Biochemist: The target is a gammaproteobacterial 5-carboxymethyl-2-hydroxymuconate isomerase: MPHCIIEYSATITESLPVEQLMHAVYKGANQSELFAAADIKVRACAYDEFYLPGAEHVFIHVNLKILSGRDLSQRKVLSDSVSNQLERLGIENAAITVEVTKIEKESYVKKITSVA

The starting antibody Fv, numbered sequentially along each chain, is: VH: EVQLQQSGPELVKPGASVKISCKASGYTITKSYMNWMKQSPEKSLEWIGEIKTSKGEVTDNQKFKAKATLTVDKSSSTAYMQLKSLTSEDSAVYYCARLVSGYWGQGTSVTVSS VL: DIVLTQSPASLAVSLGQRATISCRASESLSGDIGGDIQWYQQKPGQPPKVLIYAASLLYSGVPARFSGSGSGTDFSLNIHPVEEDDIAMYFCQQLDYYPFTFGGGTKLEIK

The two are predicted to dock like this:
Amino acid sequence: MPHCIIEYSATITESLPVEQLMHAVYKGANQSELFAAADIKVRACAYDEFYLPGAEHVFIHVNLKILSGRDLSQRKVLSDSVSNQLERLGIENAAITVEVTKIEKESYVKKITSVA
Amino acid sequence: EVQLQQSGPELVKPGASVKISCKASGYTITKSYMNWMKQSPEKSLEWIGEIKTSKGEVTDNQKFKAKATLTVDKSSSTAYMQLKSLTSEDSAVYYCARLVSGYWGQGTSVTVSS
Amino acid sequence: DIVLTQSPASLAVSLGQRATISCRASESLSGDIGGDIQWYQQKPGQPPKVLIYAASLLYSGVPARFSGSGSGTDFSLNIHPVEEDDIAMYFCQQLDYYPFTFGGGTKLEIK
């Protein structure tokens, strides 16, 4: 069950709606073909305070939390697919980073409270 | 201000080639993709292909693979599309665009007169 | 290739009323949930202008009277209330699967 967590410079939303940022991450995760589309969960947290000493003025960092069991090649395909979708947004002077974090499958619980 | 400036109209003969330019201005080079579209007078828009500007990697519509060649010159911030072996069916307005960002060039009219 | 079928091809609507344009995909987009549909407005002599991205999200600077909806194979653009400035051609495009195909277009007129 992928949890896609976006941390980003708050000033990005002056030119890019956060919904477009979240959709790009969703699309990258979906195009990796590792997950059912309905299982992909995306959320974003803006940072007002940050320090970037290089030439980049803003950052976007994505942590893709996925259940254990995928190998390094699959995880690299996933991070590349998400990174490519973020690149399509054309955000100027941005430091874009994507990581994949393993969730321990044996201690993970999912419950759905809605029955239709 | 982001702008995509395309080269001017082309009037060409059948069998010729044309090279359309698309100069990006008003921003620093962080672009990763440039897309090209064809719009015929009686037809809807068609996607020709895209080029990843950082590496020059092209993904094209198979329909246009033999017709169009996409390139980029990063030093001049200019993307190019070459159309070859032109016929009257190639007469159209051609656009470059950053599809996801929503920036489109003004269009380049190509007229192939027999 | 994904074929996008727009309907109607032409639409005449009174000022202040609702215009609805349909875009139907030949295959489900994004695995039956969501879909990366962009909607465009094009006036004569101009390039297309993006109105809606990701099927339902309003592009920056676009009036709130434009809205998009749909998922899977069925998508729509809604304009309410219709204004004189809305006279144009409207296109949908899918960005989920190569090649990134367009709908055939819908002409909106004021009656």
């Amino acid at each position: 069950m992928p949890h896609c967590i976006i941390e980003y410079s708050a000033t990005i939303t002056e030119s890019l709606p956060v919904e477009q940022l979240m959709h790009a991450v969703y699309k990258g995760a979906n195009q990796s073909e590792l997950f059912a589309a309905a299982d992909i969960k995306v959320r974003a947290c803006a940072y007002d305070e940050f320090y970037l000493p290089g030439a980049e003025h803003v950052f976007i960092h994505v942590n893709l939390k996925i259940l254990s069991g995928r190998d390094l090649s699959q995880r690299k395909v996933l991070s590349d697919s998400v990174s490519n979708q973020l690149e399509r947004l054309g955000i100027e002077n941005a430091a874009i980073t994507v990581e994949v974090t393993k969730i321990e499958k044996e201690s993970y619980v999912k419950k759905i409270t809605s029955v239709a | 201000e982001v702008q995509l400036q395309q080269s001017g109209p082309e009037l060409v003969k059948p069998g010729a080639s044309v090279k359309i330019s698309c100069k990006a201005s008003g921003y620093t080079i962080t672009k990763s993709y440039m897309n090209w579209m064809k719009q015929s007078p009686e037809k809807s828009l068609e996607w020709i292909g895209e080029i990843k500007t950082s590496k020059g990697e092209v993904t094209d519509n198979q329909k246009f693979k033999a017709k169009a060649t996409l390139t980029v010159d990063k030093s001049s911030s200019t993307a190019y599309m070459q159309l070859k072996s032109l016929t009257s069916e190639d007469s159209a307005v051609y656009y470059c665009a950053r599809l996801v960002s929503g920036y489109w060039g003004q269009g380049t009219s190509v007229t192939v007169s027999s | 290739d994904i074929v996008l079928t727009q309907s109607p091809a032409s639409l005449a609507v009174s000022l202040g009323q609702r215009a609805t344009i349909s875009c139907r995909a030949s295959e489900s987009l994004s695995g039956d949930i969501g879909g990366d549909i962009q909607w465009y407005q094009q006036k004569p002599g101009q390039p297309p202008k993006v109105l809606i991205y990701a099927a339902s999200l309003l592009y920056s600077g676009v009036p709130a009277r434009f809205s998009g909806s749909g998922s899977g194979t069925d998508f729509s653009l809604n304009i309410h209330p219709v204004e004189e400035d809305d006279i144009a051609m409207y296109f949908c495009q899918q960005l989920d699967y190569y090649p990134f195909t367009f709908g055939g277009g819908t002409k909106l007129e004021i009656k």

Structural biologist: All structures and outcomes here are computed predictions, not measurements.

Biochemist: What does light-chain Asp32Gly + Tyr59Phe do to affinity?

Structural biologist: It raises predicted affinity, and the variant becomes the parent sequence. Position 32, in CDR-L1, has no stable target contact either way. In CDR-L2, Phe59 grazes target Gln20, which the tyrosine does not. So little contact hardly explains the gain, and neither swap can be credited alone.

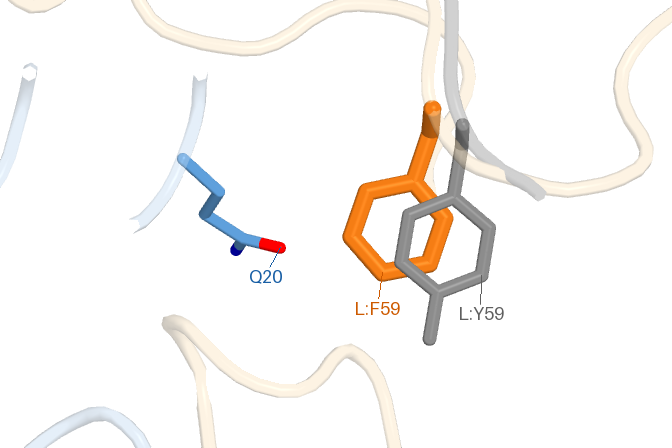
Light-chain Tyr59Phe near target Gln20, with the old side chain gray, the new one orange and target residues blue. Throughout, dashed lines are the polar contacts of just the one model drawn; the text follows the consensus of the predictions, so the two can differ.

Biochemist: Rate heavy-chain Thr28Lys + Thr30His + Tyr33Ile with light-chain Asp36Glu: helps, hurts or neutral?

Structural biologist: It hurts predicted binding badly, so the parent stays. In the parent, heavy-chain Tyr33 lies against target Glu87 and Arg88, and light-chain Asp36 forms a salt bridge with target Lys27; the threonines make little or no contact. The variant cannot be placed reliably, so its contacts are unknown.

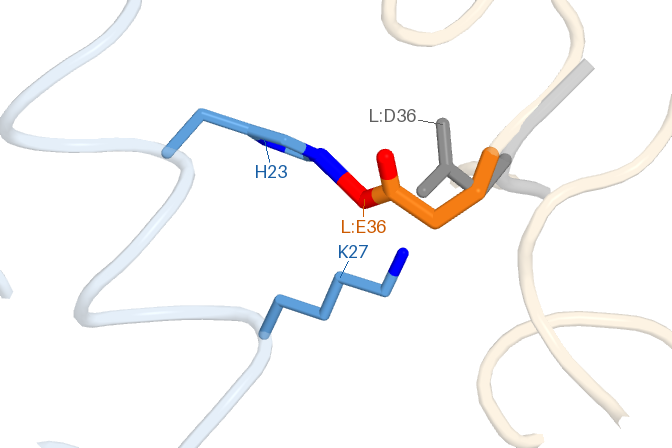
Light-chain Asp36Glu with target His23 and Lys27.

Biochemist: Does light-chain Gly34Ile gain or lose affinity?

Structural biologist: It loses predicted affinity and is dropped. This CDR-L1 glycine has no stable contact, while isoleucine brushes target His23 and Tyr26, and light-chain Asp36 gains a hydrogen bond to His23. Those additions don't explain a loss; perhaps the branched side chain fits this loop poorly.

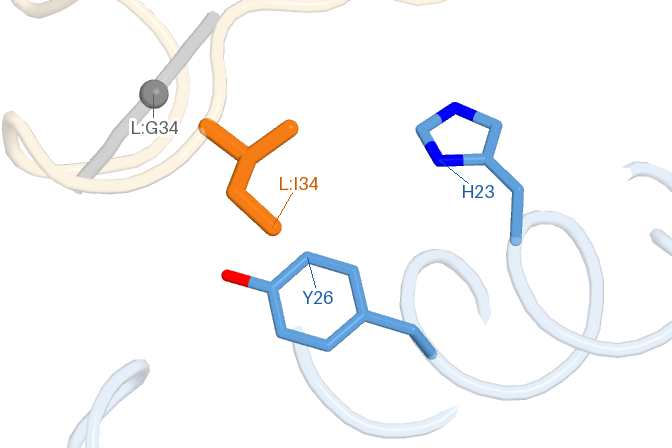
Light-chain Gly34Ile with target His23 and Tyr26.

Biochemist: Does heavy-chain Ser32His + Ser54His + Arg98Tyr with light-chain Ile33Phe make a better binder?

Structural biologist: No, a worse one in the prediction, so we keep the parent. Heavy-chain His32 gains a hydrogen bond to the backbone of target Gly90, but Tyr98 loses the one arginine makes there. Heavy-chain His54 loses serine's bond to target Glu87, and Lys52 lets go of target Asn84 and Glu87. Light-chain position 33 shifts from target Ala37 and Ala38 to His23 and Tyr26. The lost polar contacts plausibly outweigh the gains.

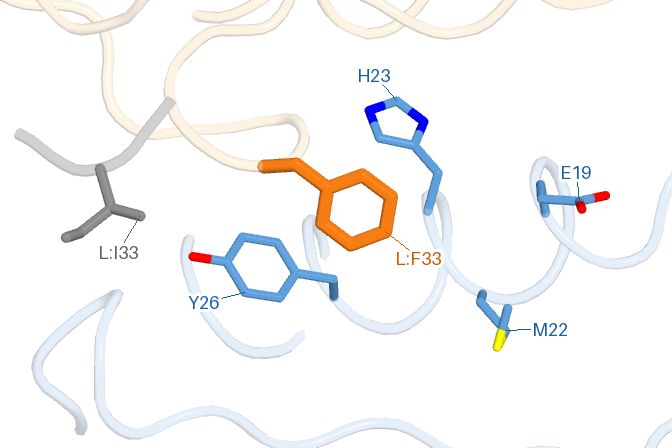
Light-chain Ile33Phe with target Glu19, Met22, His23 and Tyr26, the old binder overlaid on the new pose.

Biochemist: What does heavy-chain Tyr27Phe do to affinity?

Structural biologist: It leaves predicted affinity about the same and is not adopted. Either ring in CDR-H1 rests against Glu92 in a target loop, suggesting the hydroxyl adds little.

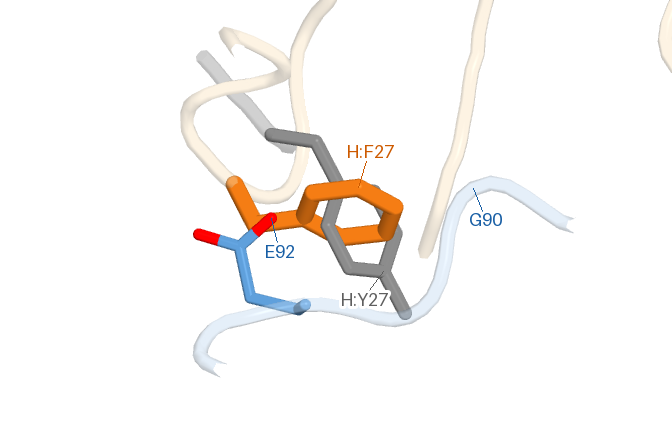
Heavy-chain Tyr27Phe with target Gly90 and Glu92.

Biochemist: How do you rate heavy-chain Ser32Gly + light-chain Ala54Asn?

Structural biologist: It hurts predicted binding severely and is discarded. Heavy-chain Ser32 skims target Glu87, Arg88 and Gly90, whereas glycine skims only Glu87. Light-chain Asn54 keeps alanine's packing against target His23 and adds a hydrogen bond to it, as does light-chain Asp36. The contacts don't account for so large a drop, though glycine might loosen CDR-H1.

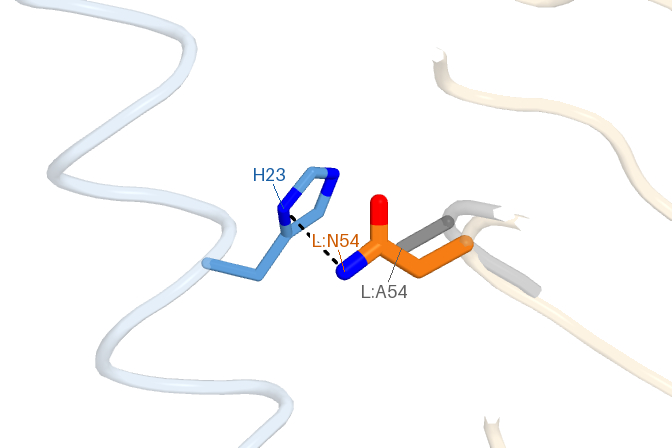
Light-chain Ala54Asn with target His23.

Biochemist: Is affinity gained or lost with heavy-chain Lys52Arg?

Structural biologist: Gained, by prediction, and this is the new parent sequence. Like lysine, this CDR-H2 arginine hydrogen-bonds to target Asn84 and forms a salt bridge with Glu87 while lying against it. Heavy-chain Ser32 also gains a hydrogen bond to the backbone of target Arg88. The broad guanidinium group may bridge those neighboring helix residues more comfortably.

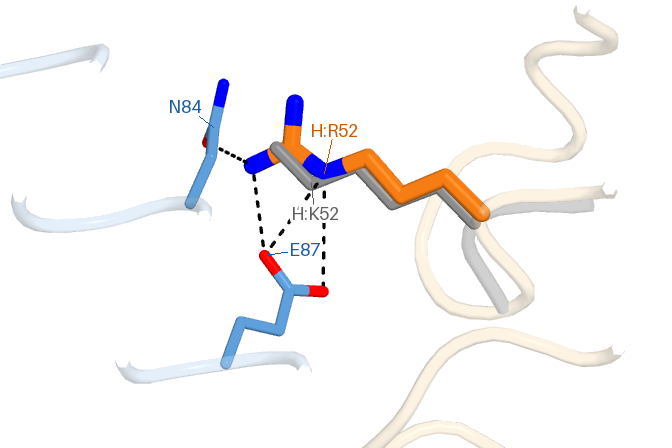
Heavy-chain Lys52Arg with target Asn84 and Glu87.

Biochemist: Does light-chain Gly34Ile make this parent a better binder?

Structural biologist: No, it is predicted to be worse, and we leave it out. Isoleucine packs against target Tyr26, where glycine offers nothing. But hydrogen bonds to the target backbone disappear: heavy-chain Ser32 to Arg88, heavy-chain Arg98 to Leu89, and light-chain Tyr53 to Gln20. Accommodating it may nudge the whole Fv out of position.

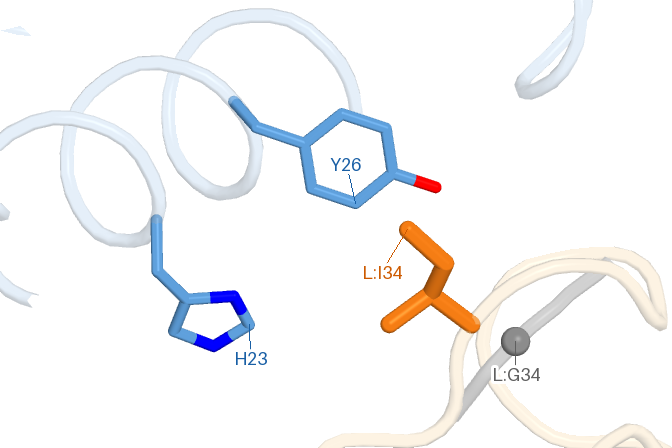
Light-chain Gly34Ile beside target His23 and Tyr26.

Biochemist: What happens to affinity with heavy-chain Arg52Pro?

Structural biologist: Predicted affinity falls sharply, so arginine stays. Proline has neither the reach nor the charge to engage target Asn84 and Glu87, and it loses both. Heavy-chain Arg98 also loses its bond to the backbone of target Leu89. A long, positive side chain seems to suit position 52.

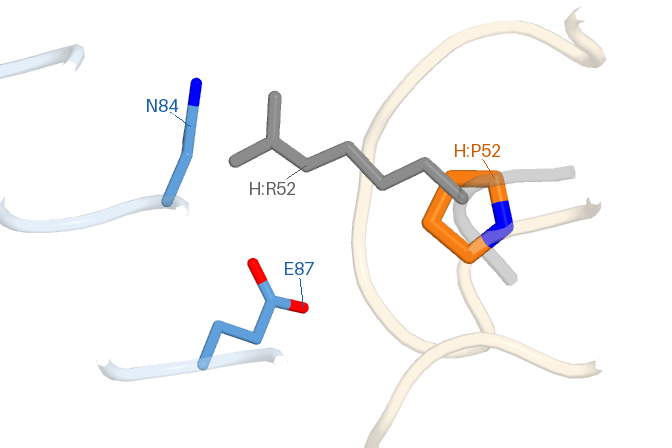
Heavy-chain Arg52Pro with target Asn84 and Glu87.

Biochemist: Does light-chain Leu95Val help, hurt or make no difference?

Structural biologist: It hurts predicted binding, so leucine stays. Both residues hydrogen-bond to target Lys27 through their CDR-L3 backbone, and heavy-chain Arg98 even gains a bond to the backbone of target Gly90. The contacts leave the loss unexplained; valine may support the loop less well.

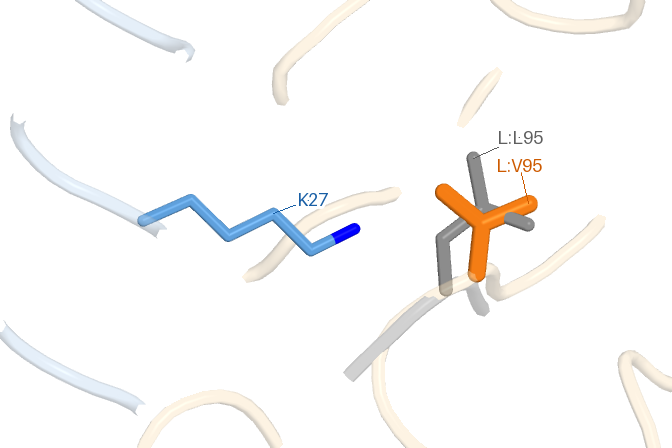
Light-chain Leu95Val with target Lys27.

Biochemist: Does light-chain Ser30Gly lose or gain affinity?

Structural biologist: Neither, in the prediction, and the parent is unchanged. Serine and glycine both just graze target Tyr26, Asn30 and Ala37, so this CDR-L1 hydroxyl appears dispensable.

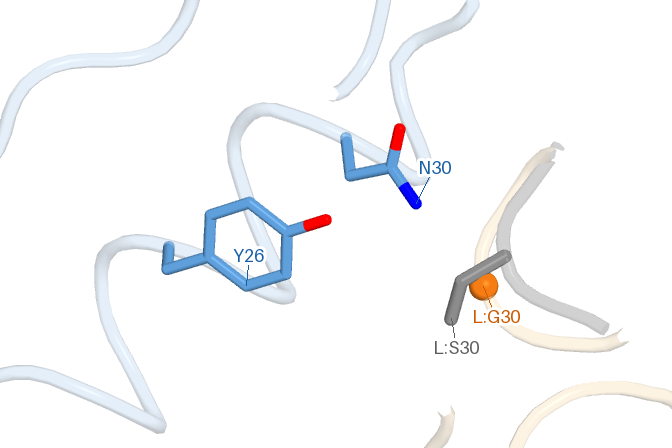
Light-chain Ser30Gly with target Tyr26 and Asn30.

Biochemist: Does heavy-chain Tyr27Asp + Tyr33His improve the binder?

Structural biologist: No, it is predicted to be far worse and is dropped. His33 keeps the packing against target Glu87 and Arg88 and adds a hydrogen bond to Asn84, which heavy-chain Arg52 now also leans on. But Asp27 loses tyrosine's light touch on target Glu92, heavy-chain Thr28 loses its hydrogen bonds to Glu92, and Arg98 releases the backbone of target Leu89. Repulsion between Asp27 and Glu92 is plausible, though the swaps are not separated.

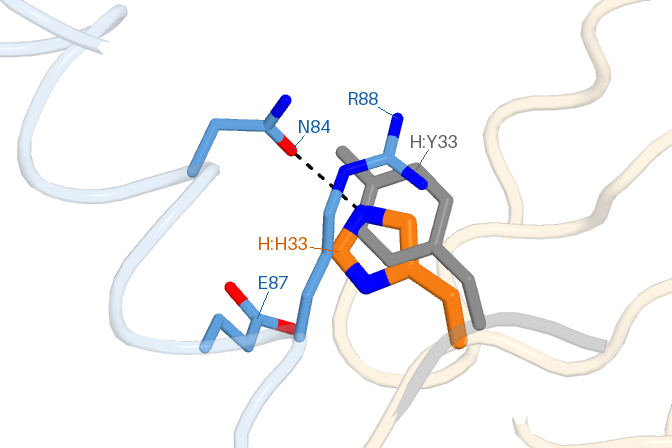
Heavy-chain Tyr33His with target Asn84, Glu87 and Arg88.

Biochemist: How does light-chain Phe100Tyr affect affinity?

Structural biologist: Predicted affinity stays about level, and the parent stands. Either CDR-L3 ring only brushes target Arg88, and the added hydroxyl finds no target partner.

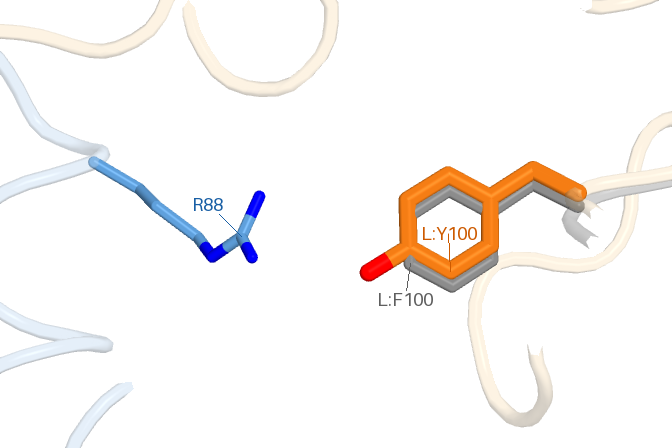
Light-chain Phe100Tyr with target Arg88.

Biochemist: Rate heavy-chain Tyr33Leu + light-chain Phe100Trp.

Structural biologist: It hurts predicted binding greatly and is discarded. Both original rings sit by target Arg88, with Tyr33 also covering Glu87, but the variant yields no trustworthy structure to compare. Every round replacing heavy-chain Tyr33 fares very poorly, which suggests its broad ring matters, although it is never swapped alone.

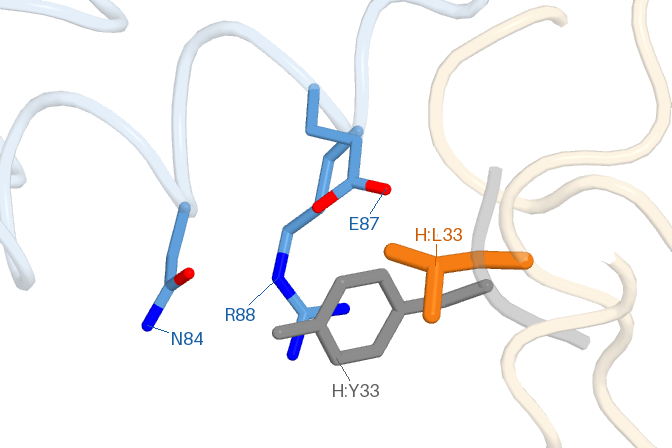
Heavy-chain Tyr33Leu with target Asn84, Glu87 and Arg88.

Biochemist: Does heavy-chain Arg98Lys + Val100Ile gain or lose affinity?

Structural biologist: It loses predicted affinity, so neither CDR-H3 swap is kept. Lys98 merely grazes target Gly90, giving up arginine's hydrogen bond to the Leu89 backbone. Ile100 keeps valine's backbone bond to target Gln20 but not its packing against Arg88, and heavy-chain Ser32 loses its bond to the Arg88 backbone. Even these conservative swaps seem to disturb the fit at the helix's end.

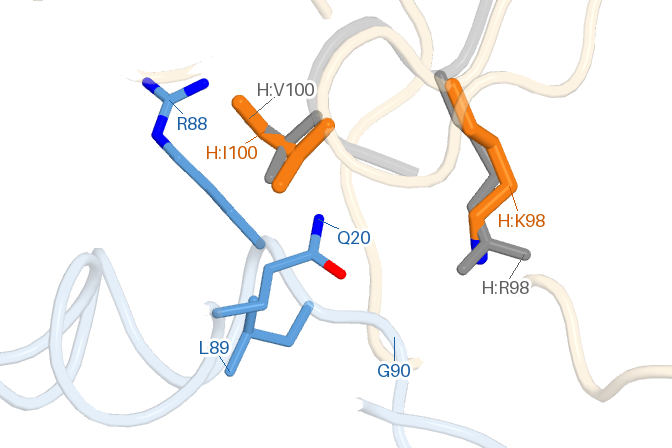
Heavy-chain Arg98Lys and Val100Ile with target Gln20, Arg88, Leu89 and Gly90.

Biochemist: Does light-chain Ser30Gly + Ile33Gly + Gly34Ile + Phe100Tyr make a better binder?

Structural biologist: Yes, it is predicted to, and it becomes the parent sequence. Gly30 now hydrogen-bonds through its backbone to target Asn30. Ile34, replacing a glycine without stable contacts, packs against target Tyr26 and bonds to it through its own backbone. Gly33 still skims target Tyr26 and Ala37 but leaves Ala38, and position 100 still brushes Arg88. Alone, Gly34Ile is unfavorable and Ser30Gly and Phe100Tyr are neutral, so context matters. The new glycines may let CDR-L1 seat the isoleucine, but Ile33Gly is never tried alone.

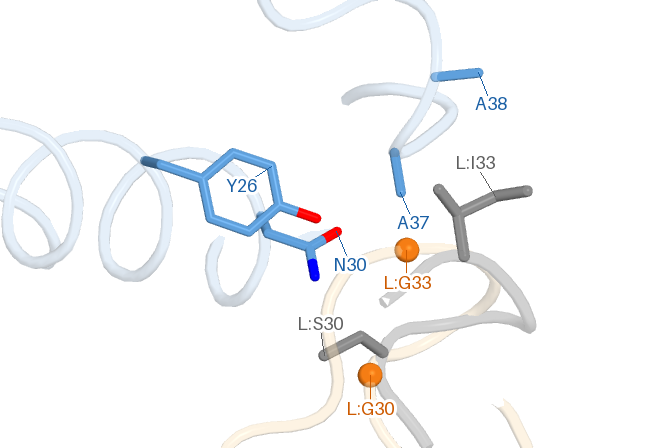
Light-chain Ser30Gly and Ile33Gly with target Tyr26, Asn30, Ala37 and Ala38.

Biochemist: Which design is best overall?

Structural biologist: That one, predicted to bind far better than the start, with a confidently modelled interface. It carries heavy-chain Lys52Arg and light-chain Ser30Gly + Asp32Gly + Ile33Gly + Gly34Ile + Tyr59Phe + Phe100Tyr: VH: EVQLQQSGPELVKPGASVKISCKASGYTITKSYMNWMKQSPEKSLEWIGEIRTSKGEVTDNQKFKAKATLTVDKSSSTAYMQLKSLTSEDSAVYYCARLVSGYWGQGTSVTVSS VL: DIVLTQSPASLAVSLGQRATISCRASESLGGGGIGDIQWYQQKPGQPPKVLIYAASLLFSGVPARFSGSGSGTDFSLNIHPVEEDDIAMYFCQQLDYYPYTFGGGTKLEIK

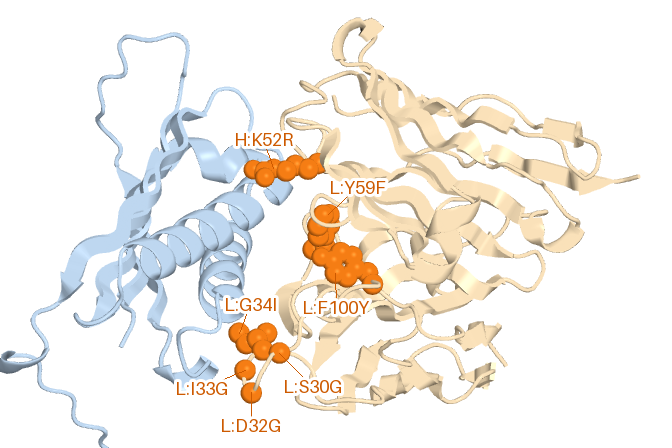
The whole final complex, with the target pale blue, the binder pale orange and side chains that differ from the start as orange spheres.

Biochemist: What does this target want from a binder?

Structural biologist: The predictions favor gripping two helical stretches. Along target Asn84 to Leu89, they favor heavy-chain Arg52 for Asn84 and Glu87, Ser54 as a small donor to Glu87, and Tyr33 as a broad packing surface. Target Arg88 pairs with acidic heavy-chain Glu50, compact Val100 and the hydroxyl of light-chain Tyr98. Heavy-chain Ser32, Arg98 and Ser101 hydrogen-bond to the target backbone there, while Thr28 and an aromatic residue at 27 meet target Glu92.

Along target Gln20 to Gln31, the favored arrangement has light-chain Tyr53 at Gln20, small Ala54 at His23, and acidic Asp36 and the Leu95 backbone at Lys27. Light-chain Ile34 suits target Tyr26, but only in the remodelled, glycine-rich loop.

The predictions disfavor heavy-chain Pro52, light-chain Val95 and light-chain Gly34Ile on its own. With less certainty, since these swaps come in groups, they discourage replacing heavy-chain Ser32, Tyr33 or Arg98, or placing an acid near target Glu92. A new contact is no assurance of better predicted binding, especially when established hydrogen bonds are lost.